Engineer: The target is a hemerythrin-like domain-containing protein from Bacillota: MDWENISSIDLVDYIEKEHNKYLEGIMPELSRLTTLILKVHESEHRELSMVHRLYHIIQVDLIQQIFKEQIGIFPLIKMYTKKPSKELLDEMLETIENILPLIDETKELLNELNNITDGYTAPEDGCVTYDNTYEKLAEFESNILKKISLEEDVLFPRLKEELDRY

The starting nanobody, numbered sequentially along its chain, is: QVQLQESGGGLVQAGGSLRLSCAASGNTDSINSMGWYRQAPGKERELVAGIFYGIVSLYADSVKGRFTISRDNAKNTVYLQMNSLKPEDTAVYYCAVSSLILSLLPGNIDYWGQGTQVTVSS

Backbone model:
Amino acid sequence: MDWENISSIDLVDYIEKEHNKYLEGIMPELSRLTTLILKVHESEHRELSMVHRLYHIIQVDLIQQIFKEQIGIFPLIKMYTKKPSKELLDEMLETIENILPLIDETKELLNELNNITDGYTAPEDGCVTYDNTYEKLAEFESNILKKISLEEDVLFPRLKEELDRY
Amino acid sequence: QVQLQESGGGLVQAGGSLRLSCAASGNTDSINSMGWYRQAPGKERELVAGIFYGIVSLYADSVKGRFTISRDNAKNTVYLQMNSLKPEDTAVYYCAVSSLILSLLPGNIDYWGQGTQVTVSS
């Protein structure tokens, strides 16, 4: 995909459809799965308490990020495209400043989760559910990092460059 | 099918407090997020506060620090404690529920309450 030539409206629709809709579906399943493997395997794999904790902190961070995007960025992009104004731009840029610390924390927590799971490598004595959980955590990390890349490398810089217009 | 019963609105002086409640009944197993919207005269509805996935409480900037959303897990009831009320808080307040964990945007609301009037006099 040529992200440099996609419109901001189409990029937002892509993020909502390919990333946020995915997260809506997978997050309850991962909450259940990380809880289940902890319950069943904790005595042999003590790291699972931290896997469970890290996942649920990331879950809270993502809910906060997506809330801020949905009230303070995504709908304003559609309004700004129709009728540009400094007021709309300033509101979006302020929201971006509030999201960036959450994004940084999410990246740190994902890195810690990756490390404690040894790159999402399930132990040989784990069951099919353990394997499945780690496979889904790997996919979850990949999806989130791609979402963040689209925002930090394409969407947010594009909005910041709009300041030159005023 | 879900039914929402709101209560707690009224008239209050600036600086006062009110507590809104919204009880959900019926097929409530599908409710994952609950919240409060408000609509002032001549304005669009805006999200005031929400509890997402039953655990994450989030607020509009205009009410942060003054309003507290909470949930009674046993009763599927959400509350909005409104302290330090200002005349600009005057609006009809609507309970809203969604099956989604990440959104309380208007297009994603499955059920709306009838609304309760809150009026803050100066």

Where does it sit?

Analyst: On a helical surface, where target Leu23, Met27, Ile63, Ile66 and Phe67 lie near Glu24 and Gln70. The binder's CDR2 and CDR3 loops make most of the contacts. Every structure and binding effect here is computed, not measured. Each variant is compared with the template, the best design so far.

Engineer: What does Leu58→Ser do? That CDR2 leucine touches target Ile63, Gln64 and Phe67.

Analyst: Predicted binding is stronger, so this becomes the template. Serine touches only Phe67, but binder Asp61 gains a salt bridge to target Lys68, and binder Leu47 reaches target Ile71. Less bulk may let the neighboring framework settle closer.

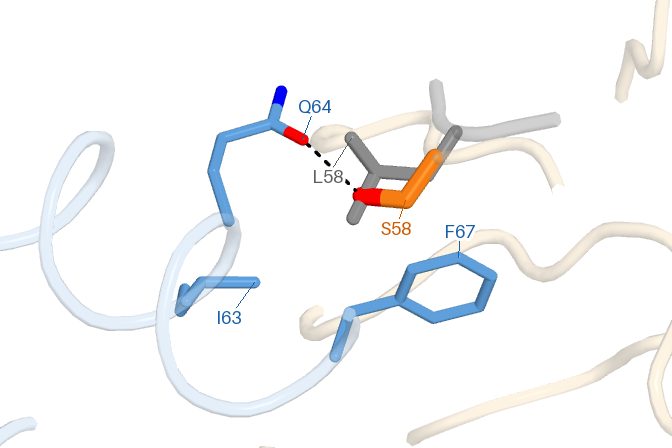
Leu58→Ser beside target Ile63, Gln64 and Phe67, with the old side chain gray, the new one orange and target residues blue. Dashes in these pictures mark polar contacts in a single prediction; the discussion ignores those that don't recur across predictions.

Engineer: And Ile101→Val in CDR3? Isoleucine contacts target Glu24, Met27 and Pro28, and its backbone hydrogen-bonds to Glu24.

Analyst: The variant is predicted to bind much more weakly. Valine keeps the bond but loses Met27, while binder Leu102 loses target Ile66. Shortening the side chain may disturb how the loop sits.

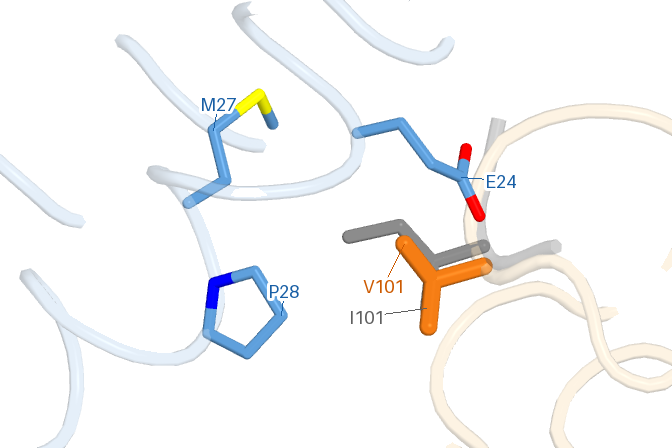
Ile101→Val near target Glu24, Met27 and Pro28.

Engineer: What about Leu102→Ile + Leu105→Gly, both in CDR3? Leu102 nestles among target Leu23, Glu24, Met27, Ile63 and Ile66, while Leu105 rests against target Gln70.

Analyst: Predicted binding is far weaker. Ile102 loses Met27, Ile66 and a backbone hydrogen bond to Gln70, which Gly105 only grazes. Either substitution could be responsible.

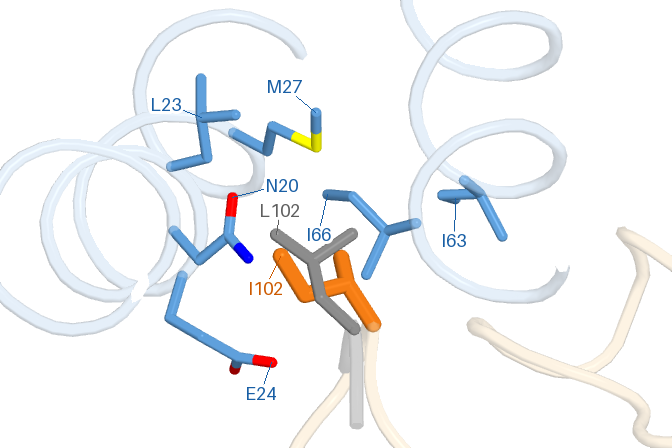
Leu102→Ile among target Leu23, Glu24, Met27, Ile63 and Ile66.

Engineer: Tyr53→Trp + Leu102→Val? Tyr53, in CDR2, touches target Pro28, Gln59 and Ile63, and Leu102 fills that mostly hydrophobic patch.

Analyst: This pair is predicted to bind much more weakly. Trp53 trades Ile63 for Met27, and Val102 loses Leu23, Met27 and Ile63. Valine may be too short, though its effect isn't isolated.

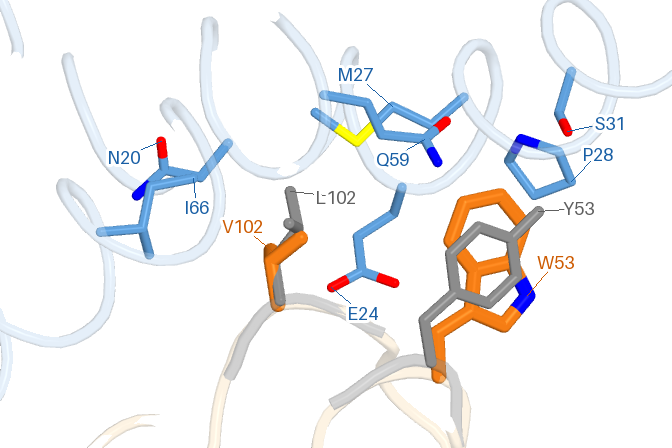
Tyr53→Trp + Leu102→Val near target Glu24, Met27, Pro28, Gln59 and Ile66.

Engineer: How does Leu100→Pro + Leu105→Phe fare? These CDR3 leucines touch target Glu24 and Gln70, respectively.

Analyst: Predicted binding is much weaker, and the complex can't be modelled reliably. Proline could distort the loop, or phenylalanine could crowd the interface.

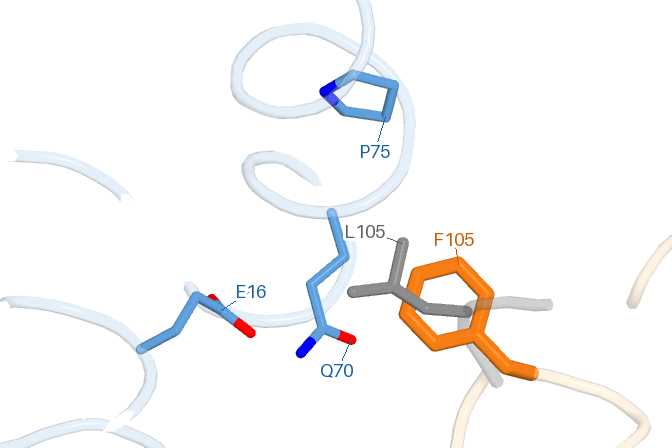
Leu105→Phe near target Glu16, Gln70 and Pro75.

Engineer: In CDR2, Val56 touches target Val60 and Ile63, and Ser58 touches target Phe67. What of Val56→Tyr + Ser58→Gly?

Analyst: The variant is predicted to bind more tightly and becomes the template. Tyr56 keeps both contacts, while Gly58 hardly meets Phe67. Binder Phe52 gains target Ile66 and Gln70, and binder Glu44 gains target Met79, although the salt bridge and some packing go. The loop probably reseats, with neither substitution earning sole credit.

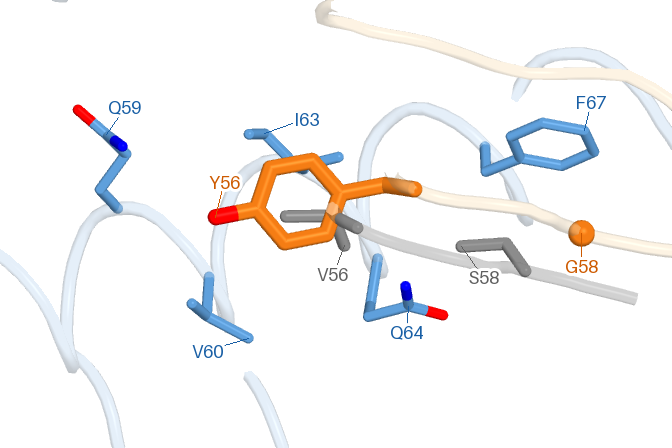
Val56→Tyr + Ser58→Gly beside target Val60, Ile63 and Phe67.

Engineer: Ile51→Met + Ser103→Asn? Ile51 in CDR2 just brushes target Phe67, as Ser103 in CDR3 does target Glu24 and Gln70.

Analyst: Predicted binding is weaker. Met51 remains peripheral, and binder Phe52 loses Gln70. Asn103 hydrogen-bonds to target Glu16, and two bonds appear elsewhere, so the contacts don't readily explain the decline.

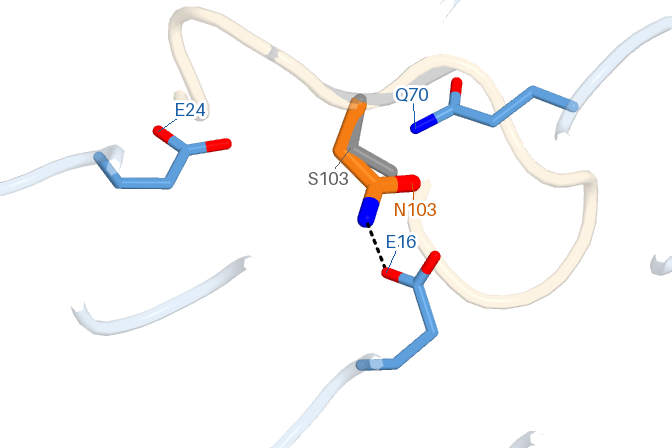
Ser103→Asn near target Glu16, Glu24 and Gln70.

Engineer: What happens with Gly58→Pro, where glycine only skims target Phe67?

Analyst: It is predicted to bind far more weakly, with no dependable placement on the target. Proline's ring restricts the backbone and removes its amide hydrogen, which may disrupt this stretch.

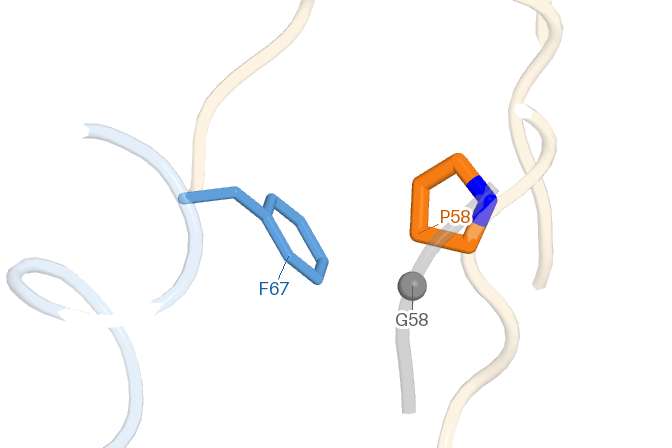
Gly58→Pro beside target Phe67.

Engineer: And Asp29→Phe + Gly107→Trp, in CDR1 and CDR3? Neither original residue consistently touches the target.

Analyst: Predicted binding is stronger, and both join the template. Trp107 lies against target Phe74, Pro75 and Lys78, and binder Leu105 gains a backbone hydrogen bond to Gln70. Phe29 still has no lasting contact. The broad ring covering fresh surface is the likelier cause, but isn't tested alone.

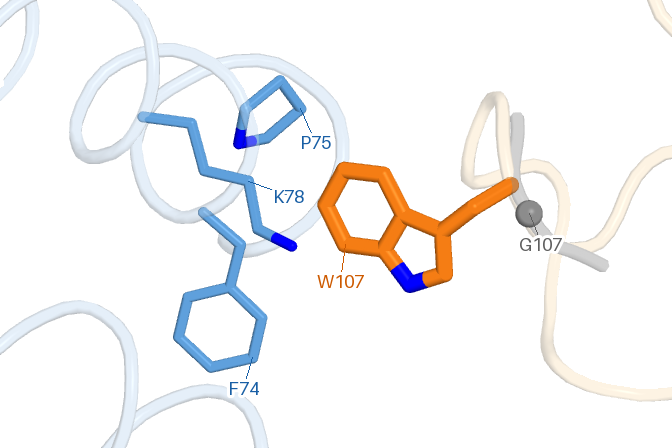
Gly107→Trp beside target Phe74, Pro75 and Lys78.

Engineer: Gly50→Ser + Leu100→Val? Gly50 in CDR2 grazes target Phe67, and Leu100 touches target Glu24.

Analyst: Predicted binding is far weaker, and no trustworthy complex emerges. Serine may lack room, or valine may reshape CDR3, but the two can't be separated.

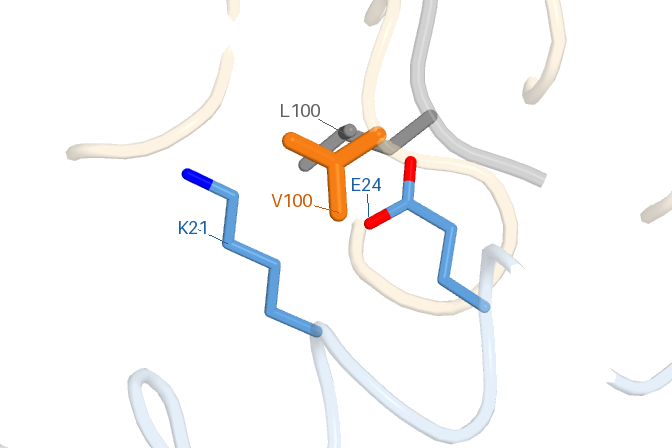
Leu100→Val near target Lys21 and Glu24.

Engineer: Leu105 now contacts target Glu16, Gln70, Phe74 and Pro75, besides its backbone bond. What does Leu105→Ser do?

Analyst: That variant is predicted to bind much more weakly. Serine only brushes Glu16 and Gln70, and the bond is gone. A small polar group apparently can't replace leucine's nonpolar surface.

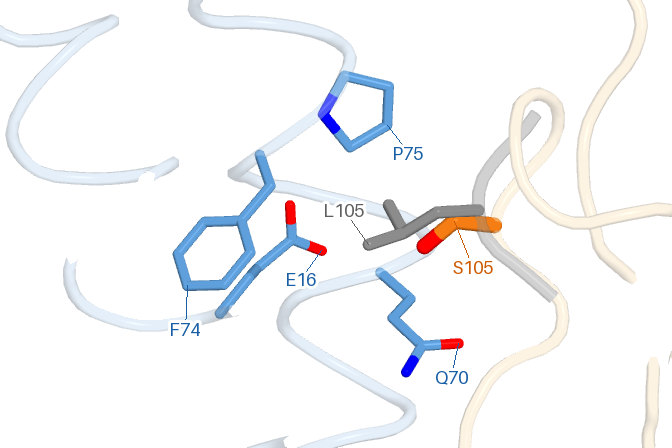
Leu105→Ser near target Glu16, Gln70, Phe74 and Pro75.

Engineer: What about Gly58→Glu, at that faint contact with target Phe67?

Analyst: Predicted binding is weaker. Glutamate does reach Gln64 and Phe67, and binder Tyr53 gains contact with target Met27. As with leucine, bulk here may cost more than it adds, and a charge beside phenylalanine may hurt too.

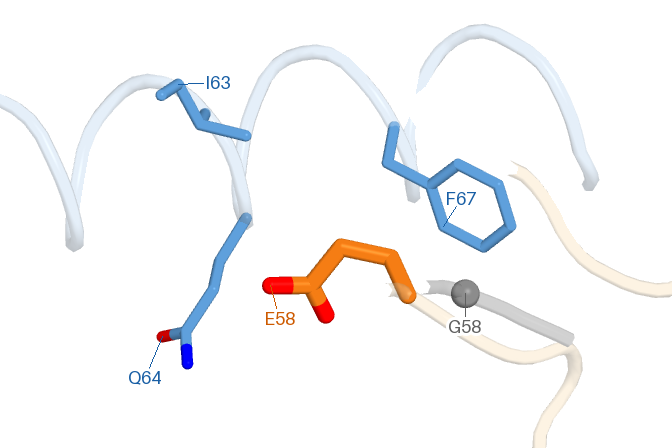
Gly58→Glu beside target Ile63, Gln64 and Phe67.

Engineer: Leu102→Phe? Leucine currently touches target Leu23, Glu24, Met27 and Ile63, with backbone bonds to Glu24 and Gln70.

Analyst: Predicted binding is about the same, so leucine stays. Phenylalanine keeps all those contacts, suggesting the patch accepts either sizeable hydrophobic group.

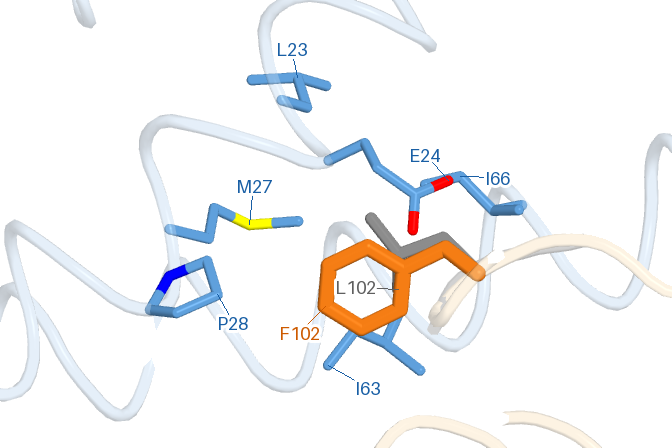
Leu102→Phe among target Leu23, Glu24, Met27 and Ile63.

Engineer: And Leu105→Pro, replacing the leucine against target Glu16, Gln70, Phe74 and Pro75?

Analyst: It is predicted to bind far more weakly, and its position on the target is uncertain. Proline probably sacrifices leucine's reach while constraining the loop.

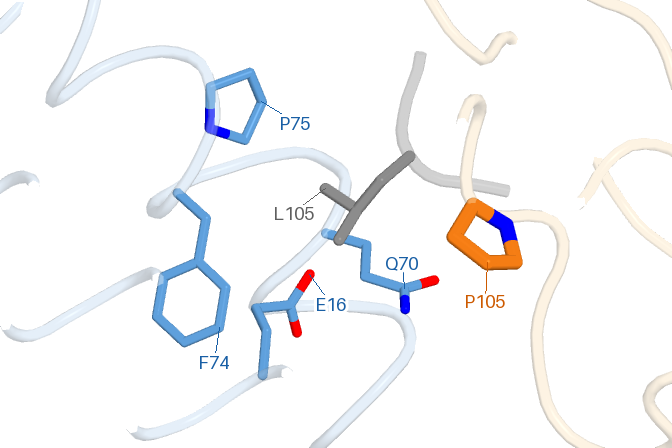
Leu105→Pro near target Glu16, Gln70, Phe74 and Pro75.

Engineer: Tyr53→Ser? The ring now touches target Pro28 and Ile63.

Analyst: Predicted binding is essentially unchanged, and the template keeps tyrosine. Serine has no persistent contact, binder Leu102 loses Met27, and binder Leu105 loses its backbone bond. Those interactions seem to contribute little on balance.

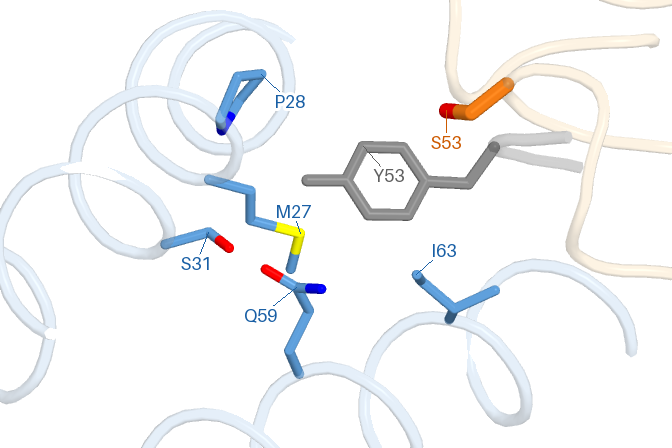
Tyr53→Ser near target Pro28, Gln59 and Ile63.

Engineer: What about Ile101→Lys? Isoleucine touches target Glu24 and Pro28, with its backbone bonded to Glu24.

Analyst: The variant is predicted to bind more tightly and becomes the template. Lysine keeps both Glu24 interactions but loses Pro28. Binder Asp61 regains its salt bridge to Lys68 and moves clear of target Glu94. Binder Tyr53 bonds to Glu24's backbone, while binder Leu100 and Leu102 each lose an interaction with Glu24. Positive charge may suit this acidic spot, though lysine shows no salt bridge.

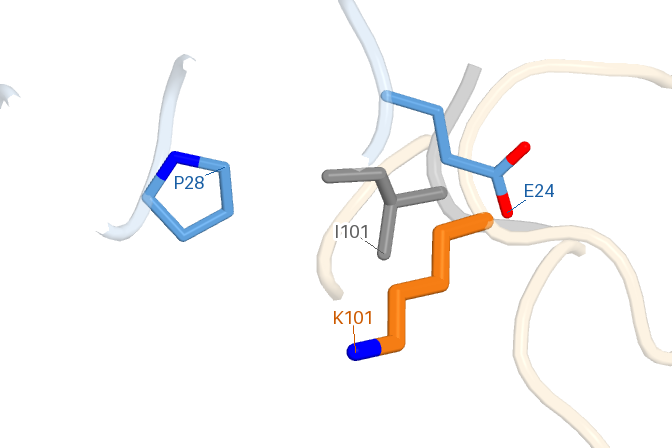
Ile101→Lys beside target Glu24 and Pro28.

Engineer: Which design is best overall?

Analyst: The one with Asp29→Phe + Val56→Tyr + Leu58→Gly + Ile101→Lys + Gly107→Trp. It is predicted to bind far more tightly than the start, with a confidently modelled interface: QVQLQESGGGLVQAGGSLRLSCAASGNTFSINSMGWYRQAPGKERELVAGIFYGIYSGYADSVKGRFTISRDNAKNTVYLQMNSLKPEDTAVYYCAVSSLKLSLLPWNIDYWGQGTQVTVSS

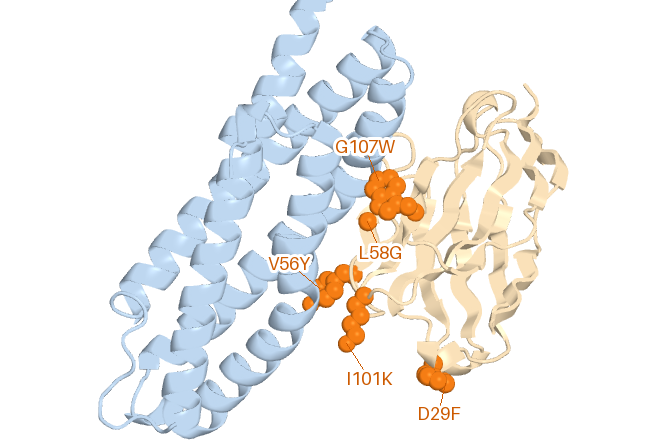
The final complex, with the target pale blue, the binder pale orange and side chains that differ from the start as orange spheres.

Engineer: So what does this target want?

Analyst: The predictions favor leucine or phenylalanine at binder 102, against target Leu23 and Met27, and leucine at 105, by Gln70 and Pro75. They favor lysine at 101 beside Glu24, and probably tryptophan at 107 over Phe74, Pro75 and Lys78. In CDR2, Phe52 covers Ile66 and Phe67 but is never varied, 58 is best kept small, and Tyr56 is supported only together with Gly58. Position 53 tolerates serine.

They disfavor proline or glutamate at 58, serine or proline at 105, and valine at 101. Changing Leu100, or putting isoleucine or valine at 102, also looks risky, though that evidence comes only from paired substitutions.